Scientist: The binder covers a mostly helical surface on a MarR family winged helix-turn-helix transcriptional regulator from Streptomycetaceae, spanning a hydrophobic patch, several acidic residues, a short loop and a basic cluster.

The target is: MANYLGAGLRVGLAREVCTSVSEGLSVTDALVQLSFLVQSVFEETCAAQGTPPAQARLLGVLEGRDPTMAELAQLLGVERATVTGLVDRAEKRGLARRVPVVGDRRAFRVELTDQGGRAEAAFRTAVAERVDGLTAQLPEADRAHLCRVAGHILTKAASG

The starting 72-residue minibinder is: SKEAQIRFYEAALAQKRRTYEAEVQDILDDAREDGPSGEVIDATRIALKETERIYLADAGLIRFFKRRVEAQ

The two are predicted to dock like this:
């Protein structure tokens, strides 16, 4: 109870969108502002969970995967040296581990520990709950319509 | 309204700044725990530089779209 009120400044972002933004809102501005709104939910969840955003992104990328360090750099869009630091910190916290690649003593794959998997799942659930909250006031038909039009946009972007 | 959209972007910028400051503090806390060495200093500098680069890019994008609304 108190935490949702204590985040009044962060709730203020979502509230301002609800009260007056929609009048005169172009499709472009809608897409851009929704993108930033969802990013804000991610960051607010990080703050609420005490999870650094870079750690949350790392764990999310590792879910269901065991990429090499080079693949991680590409997936995260950061330099290799940054990946080294992120993985070092995650190992120190018991969330991830390096696994040597057979036949290459300098190459490692990275995987979640059991604890890391639980932390990732908890974070993913918390984000999903907050994102679901963004559309809780919408009638079910409007939510379904949003999914259809978003699906068309995403499918076209993937083929283009 | 135009004014409400501008306030939205300003709040988004404020959130990005808070996230950036928290990330910097996390990096510095890790460095303190590890203690001073050439390797720790170099790793810390790299992490801070990358964190700043990402923040400036993200904030720049928000400011770009805020200016678009201001010009309407």
């Amino acid at each position: 109870m108190a935490n949702y009120l204590g985040a009044g400044l962060r709730v203020g972002l979502a509230r301002e969108v609800c009260t007056s933004v929609s009048e005169g809102l172009s499709v472009t501005d809608a897409l851009v502002q929704l993108s930033f709104l969802v990013q804000s939910v991610f960051e607010e969840t990080c703050a609420a969970q005490g999870t650094p955003p870079a750690q949350a992104r790392l764990l999310g990328v590792l879910e269901g995967r065991d990429p090499t360090m080079a693949e991680l750099a590409q997936l995260l869009g950061v330099e290799r040296a940054t990946v080294t630091g992120l993985v070092d910190r995650a190992e120190k916290r018991g969330l991830a581990r390096r696994v040597p690649v057979v036949g290459d003593r300098r190459a490692f794959r990275v995987e979640l520990t059991d604890q890391g998997g639980r932390a990732e799942a908890a974070f993913r659930t918390a984000v999903a709950e907050r994102v679901d909250g963004l559309t809780a006031q919408l009638p079910e038909a409007d939510r379904a319509h949003l999914c259809r039009v978003a699906g068309h946009i995403l499918t076209k972007a993937a083929s283009g | 309204s135009k004014e409400a959209q501008i306030r939205f972007y300003e709040a988004a910028l404020a959130q990005k700044r808070r996230t950036y400051e928290a990330e910097v503090q996390d990096i510095l806390d890790d460095a303190r725990e590890d203690g001073p060495s050439g390797e720790v200093i170099d790793a810390t500098r790299i992490a801070l530089k990358e964190t700043e680069r990402i923040y400036l890019a993200d904030a720049g994008l928000i400011r770009f779209f805020k200016r678009r609304v201001e010009a309407q």

Colleague: The structures and binding effects are all computed estimates that only experiments could confirm. Each mutant carries edits to the binder and is compared with the running best, from which it is made.

Scientist: Glu23, in the binder's first helix, hydrogen-bonds to the backbone of target Ala54. Will the target be bound less tightly after Glu23→Tyr?

Colleague: Yes, far less tightly, by prediction. Tyrosine rests against target Pro53 but loses the hydrogen bond, suggesting that a ring is a poor substitute for a carboxylate here.

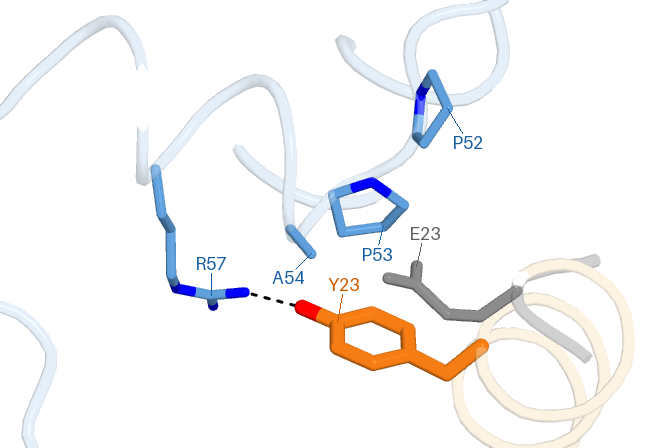
Glu23→Tyr, with the old side chain gray, the new one orange, and target Pro52, Pro53, Ala54 and Arg57 blue. The close-ups each come from a single predicted structure, whose polar contacts are dashed; some don't hold up in repeat predictions, and the text doesn't count them.

Scientist: Say whether Glu23→Asp, shortening that same hydrogen-bonding side chain, raises binding.

Colleague: It does in the model, and becomes the running best. Aspartate keeps the bond and nestles against target Pro53 and Ala54, while binder Asp26 gains a salt bridge to target Arg89. The shorter acid probably allows a closer fit.

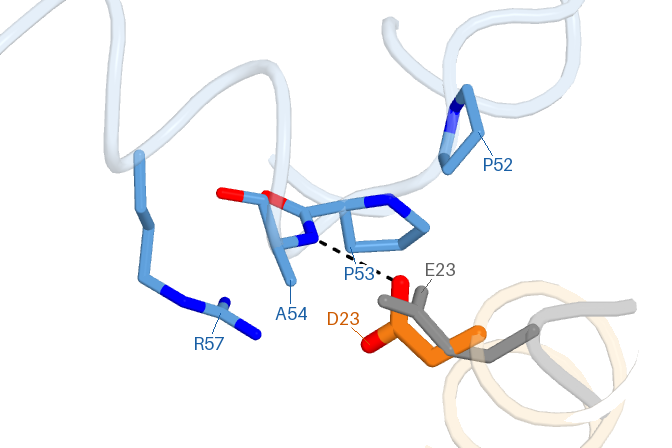
Glu23→Asp beside target Pro53 and Ala54.

Scientist: Binder Asp26 touches target Pro52 and pairs with Arg89 and Arg93. Could Asp26→Asn cost some grip?

Colleague: Yes, the predicted grip loosens greatly. Asparagine only grazes target Pro52 and Pro53, both salt bridges vanish, and binder Asp23 loses its hydrogen bond. With size nearly unchanged, the missing charge is the likely cause.

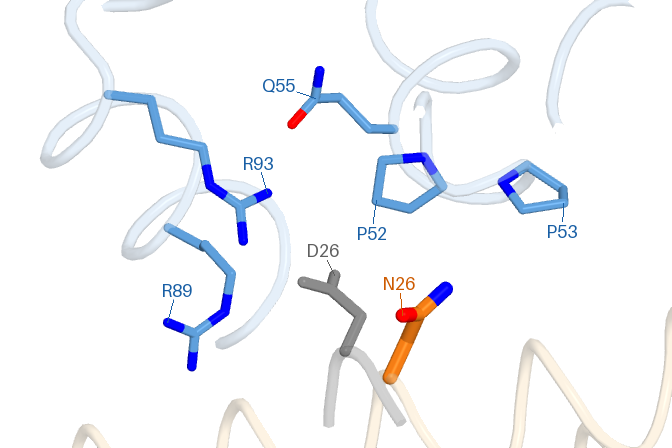
Asp26→Asn near target Pro52, Arg89 and Arg93.

Scientist: In the binder's second helix, Arg53 hydrogen-bonds to target Gly77's backbone, and Arg68 pairs with target Asp29. True or false: Arg53→Ile with Arg68→Ile strengthens binding.

Colleague: False; computed binding gets much weaker. Neither isoleucine keeps a lasting contact, presumably being too short and nonpolar, though the loss can't be assigned to either alone.

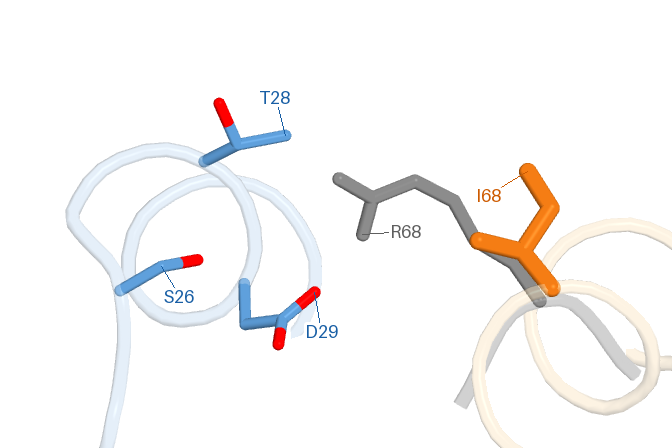
Arg68→Ile near target Ser26, Thr28 and Asp29.

Scientist: Binder Asp30, in the first helix, lies against target Arg89 and pairs with Lys92. Does Asp30→Gln enhance binding?

Colleague: No, predicted binding is about the same. Glutamine still touches Arg89 but gives up the salt bridge, so this charge appears dispensable.

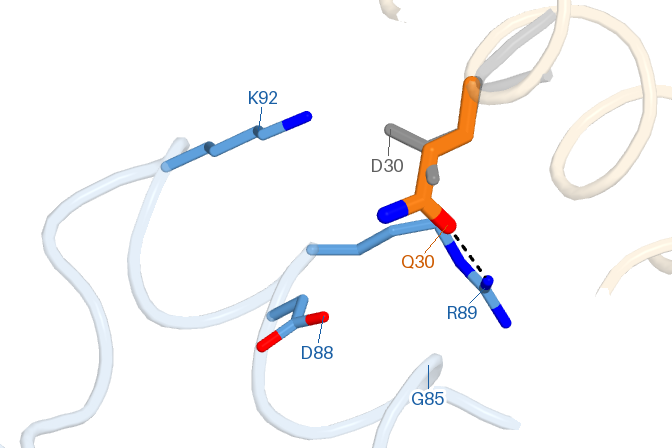
Asp30→Gln near target Asp88, Arg89 and Lys92.

Scientist: Early in that helix, Phe8 sits against target Gln33, Phe36 and Leu37. Is binding preserved with Phe8→Asp?

Colleague: No, it's predicted to fall sharply. Aspartate merely brushes target Gly12 and Gln33. A charge is probably costly beside this largely hydrophobic patch.

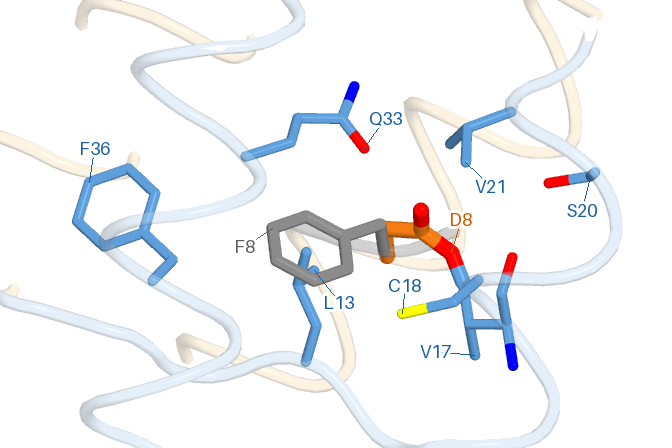
Phe8→Asp near target Leu13, Val17, Gln33 and Phe36.

Scientist: Binder Glu50, in the second helix, touches target Val78 and Glu79, hydrogen-bonding to Glu79's backbone and to Thr82. Will the target be held less tightly after Glu50→Asp?

Colleague: No, more tightly in the model, so this edit joins the running best. Aspartate keeps both bonds and adds packing against Thr82. The shorter acid seems to fit this loop better, despite Glu79's nearby negative charge.

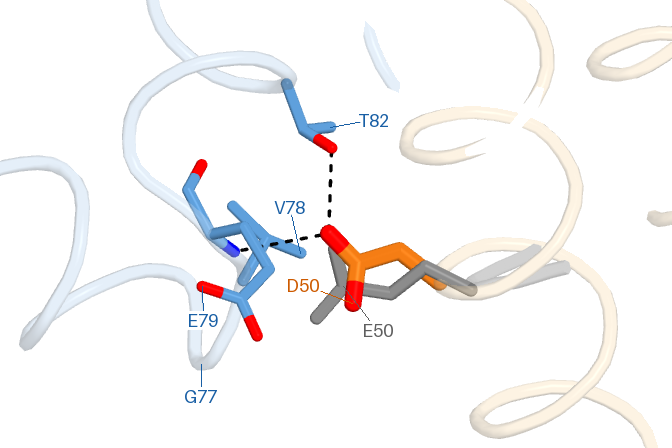
Glu50→Asp beside target Val78, Glu79 and Thr82.

Scientist: Say whether Asp50→Tyr, replacing that loop-binding aspartate, raises binding.

Colleague: It doesn't; it lowers predicted binding greatly. Tyrosine touches target Val78 and Thr82 but makes neither hydrogen bond, and binder Asp23 loses its own. Packing apparently can't compensate.

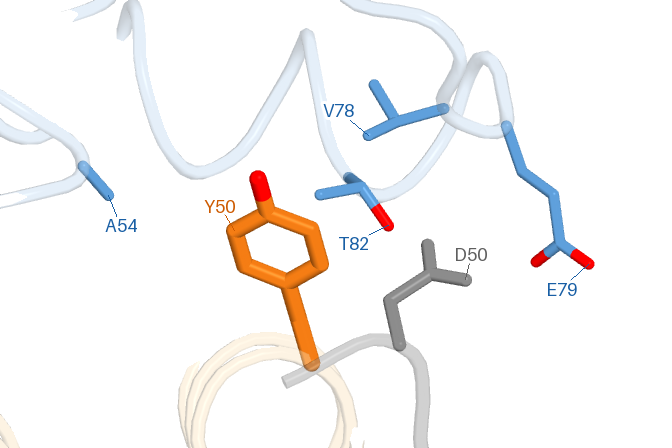
Asp50→Tyr near target Ala54, Val78, Glu79 and Thr82.

Scientist: Could Phe8→Leu, removing the ring that meets target Gln33, Phe36 and Leu37, loosen the grip?

Colleague: No, the modelled grip stays much as before. Leucine retains only the Gln33 contact, so the ring seems less important than its contacts suggest.

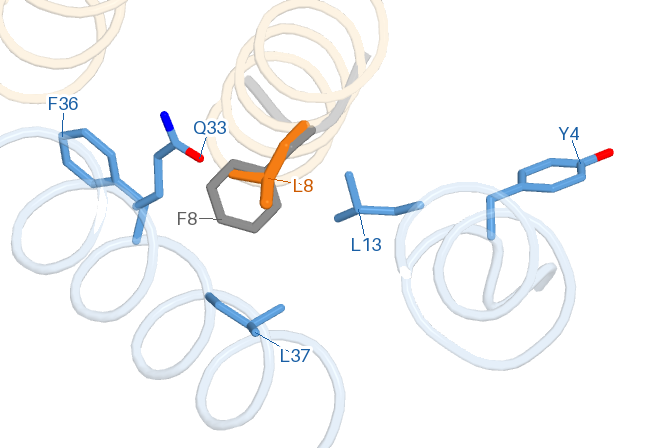
Phe8→Leu near target Gln33, Phe36 and Leu37.

Scientist: True or false: Phe8→Gln, at that same patch, strengthens binding.

Colleague: False; predicted binding is essentially unchanged. Glutamine only skims target Val21 and Gln33, while binder Tyr9 switches its hydrogen bond from target Gln33 to Asp29. Tolerance of a neutral polar residue points to charge as aspartate's likely problem here.

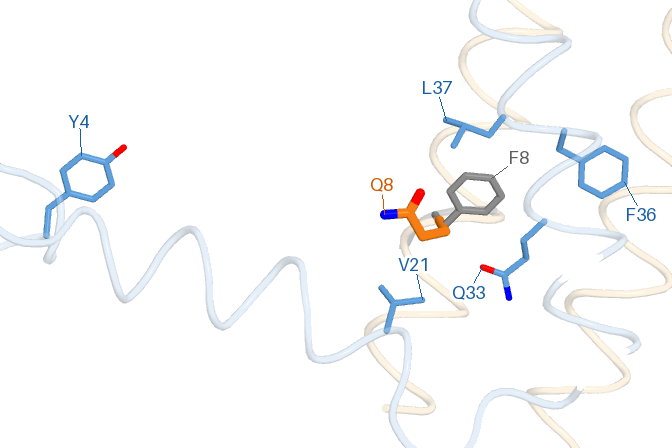
Phe8→Gln near target Val21, Gln33 and Phe36.

Scientist: Binder Arg7 has no lasting target contact, while Asp50 bonds to target Glu79 and Thr82. Does Arg7→Met with Asp50→His enhance binding?

Colleague: No, it greatly reduces computed binding. Methionine makes no stable contact either, histidine touches target Val78 and Thr82 without the hydrogen bonds, and the binder shifts position. Losing those bonds is a plausible cause, but the edits aren't separated.

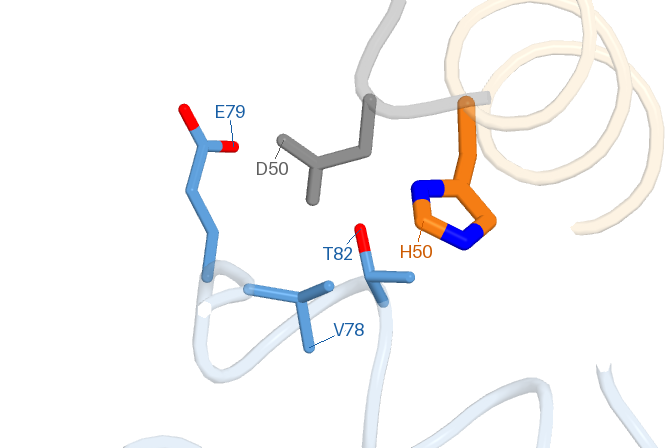
Asp50→His beside target Val78, Glu79 and Thr82.

Scientist: In the binder's second helix, Ile46 touches target Glu79 and Ala81, and Phe65 touches target Val32 and Phe36. Is binding preserved with Ile46→Tyr and Phe65→Val?

Colleague: No, it's reduced in the prediction. Tyrosine keeps its neighbours and adds a backbone hydrogen bond with target Thr82, but valine no longer reaches Phe36. Thinner hydrophobic packing may be responsible, though either edit could contribute.

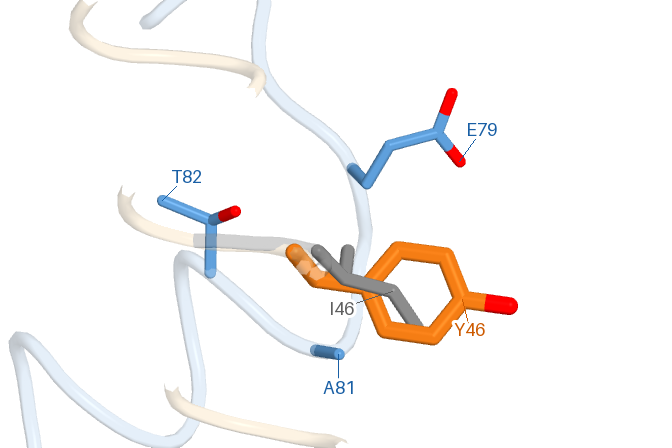
Ile46→Tyr beside target Glu79, Ala81 and Thr82.

Scientist: Binder Asp23 engages target Pro53 and Ala54, while Ala47 just grazes target Thr82. Will binding be less tight after Asp23→Ala with Ala47→Glu?

Colleague: Yes, less tight, as modelled. Glutamate touches Thr82 and pairs with target Arg89, but Ala23 falls out of contact. The new salt bridge probably can't repay the lost bond to Ala54's backbone, although neither edit is assessed alone.

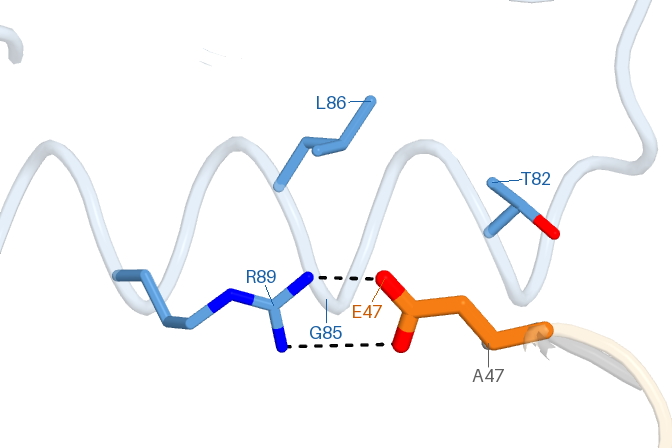
Ala47→Glu near target Thr82 and Arg89.

Scientist: Binder Ile62, in the second helix, leans on target Phe36. Say whether Ile62→Val raises binding.

Colleague: It doesn't; predicted binding is flat. Valine still reaches Phe36, so a slightly smaller hydrophobic side chain seems sufficient.

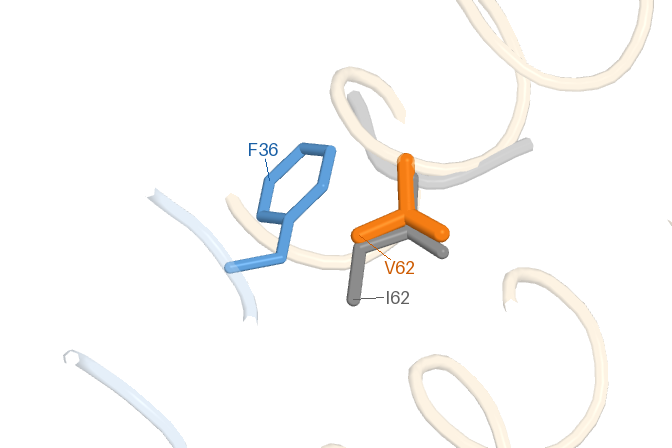
Ile62→Val beside target Phe36.

Scientist: Binder Gln5 touches and hydrogen-bonds to target Gln33, and Phe65 meets target Val32 and Phe36. Could Gln5→His with Phe65→Tyr cost some grip?

Colleague: No, the expected grip is about the same. Histidine keeps the hydrogen bond and tyrosine keeps the ring's contacts, so each plausibly does its predecessor's job.

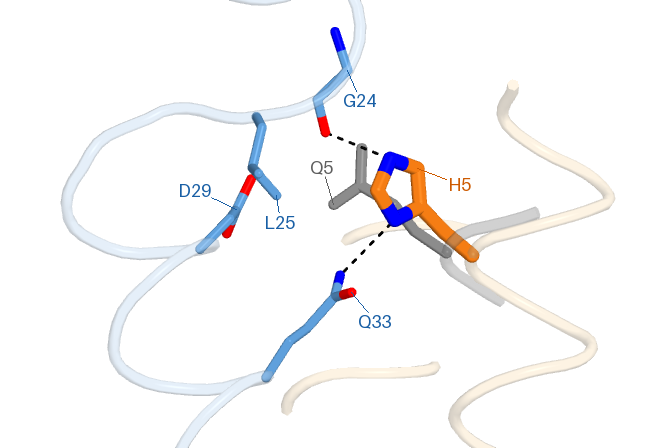
Gln5→His near target Asp29 and Gln33.

Scientist: In the binder's first helix, Thr19 touches target Glu43 and Pro53, and Asp34 pairs with target Lys92. True or false: Thr19→Ala with Asp34→Lys strengthens binding.

Colleague: True, predicted binding improves, and both edits enter the running best. Alanine still touches Glu43, lysine pairs with target Asp88, and binder Glu33 takes up Lys92. Better charge matching may explain it, but neither edit earns the credit alone.

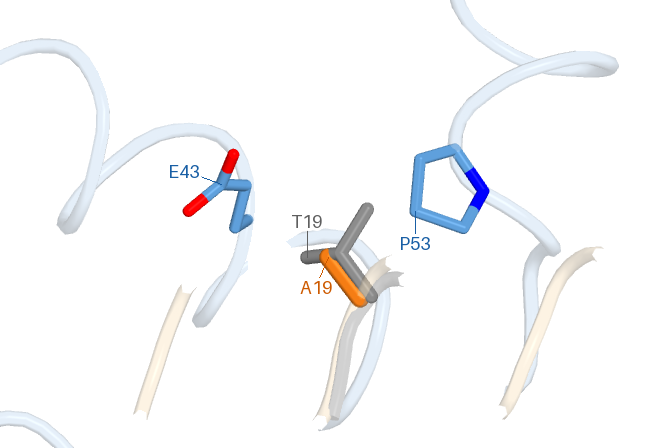
Thr19→Ala beside target Glu43 and Pro53.

Scientist: Nearby, binder Gln15 lies against target Ser40, Glu43 and Glu44. Does Gln15→Lys enhance binding?

Colleague: No, computed binding is practically unaltered. Lysine forms a salt bridge with Glu44 but leaves the other two, perhaps an even trade.

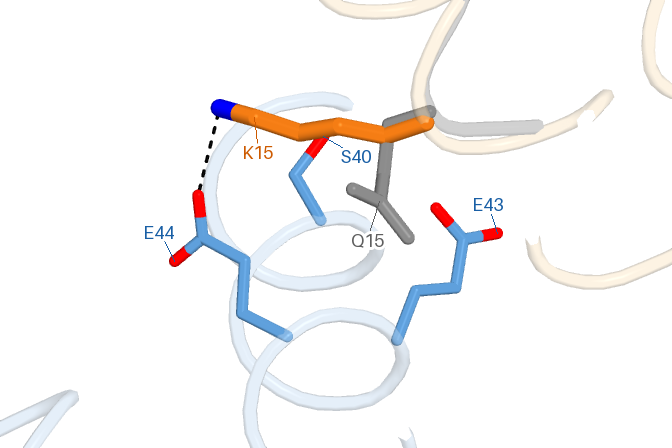
Gln15→Lys beside target Ser40, Glu43 and Glu44.

Scientist: Is binding preserved when Gln15→Ile replaces the same glutamine?

Colleague: Yes, essentially preserved in the model. Isoleucine touches target Ser40 and Glu44, suggesting that this position needs no polar group.

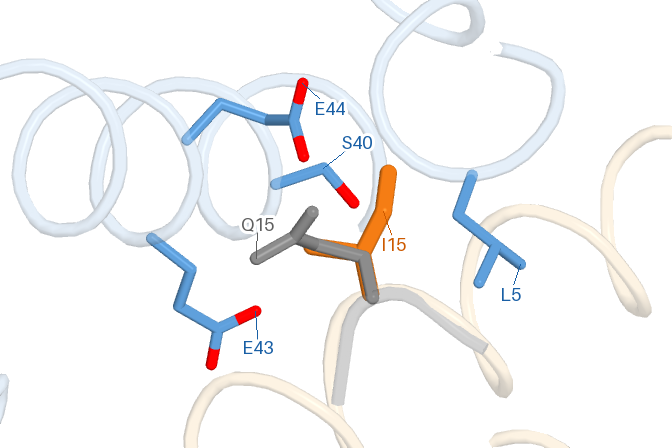
Gln15→Ile near target Leu5, Ser40, Glu43 and Glu44.

Scientist: Binder Asp50 still bonds to target Glu79's backbone and Thr82. Will the target be bound less tightly after Asp50→Phe?

Colleague: Yes, less tightly, by prediction. Phenylalanine touches only target Val78, and binder Arg53 loses its bond to target Gly77. The loop probably needs a hydrogen-bond acceptor that this ring can't supply.

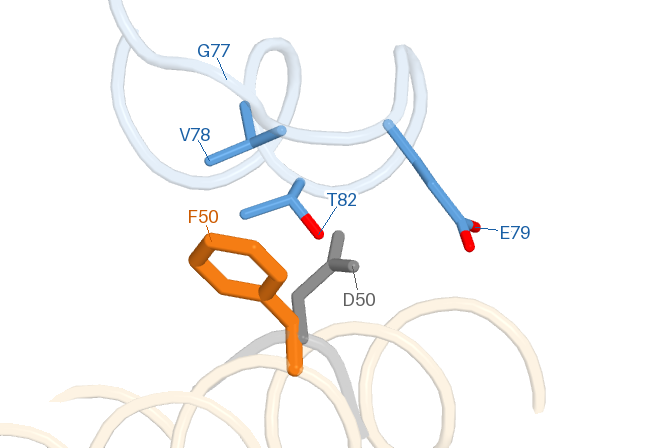
Asp50→Phe beside target Gly77, Val78, Glu79 and Thr82.

Scientist: Which design ranks best overall?

Colleague: The one carrying Thr19→Ala, Glu23→Asp, Asp34→Lys and Glu50→Asp, which is predicted to bind far better than the start.

Its sequence is: SKEAQIRFYEAALAQKRRAYEADVQDILDDAREKGPSGEVIDATRIALKDTERIYLADAGLIRFFKRRVEAQ

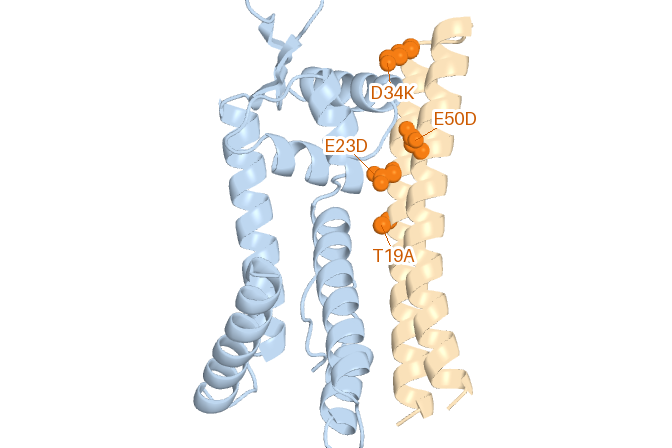
The final complex, with the target pale blue, the binder pale orange and side chains that differ from the start as orange spheres.

Scientist: So what does this target want from a binder?

Colleague: The predictions favor short acids at three binder positions: Asp23 at target Ala54's backbone, Asp26 against target Arg89 and Arg93, and Asp50 at target Glu79's backbone and Thr82. They also favor Ala19 together with Lys34, keeping the Arg53 and Arg68 pair, and probably hydrophobic cover for target Phe36, with a ring at binder position 65. Binder positions 15, 30 and 62 tolerate the edits tried, and position 8 accepts leucine or glutamine.

They disfavor rings at binder positions 23 and 50, neutralizing Asp26, and aspartate at position 8. An added salt bridge doesn't guarantee tighter predicted binding, especially when a hydrogen bond to the target's backbone is given up alongside it.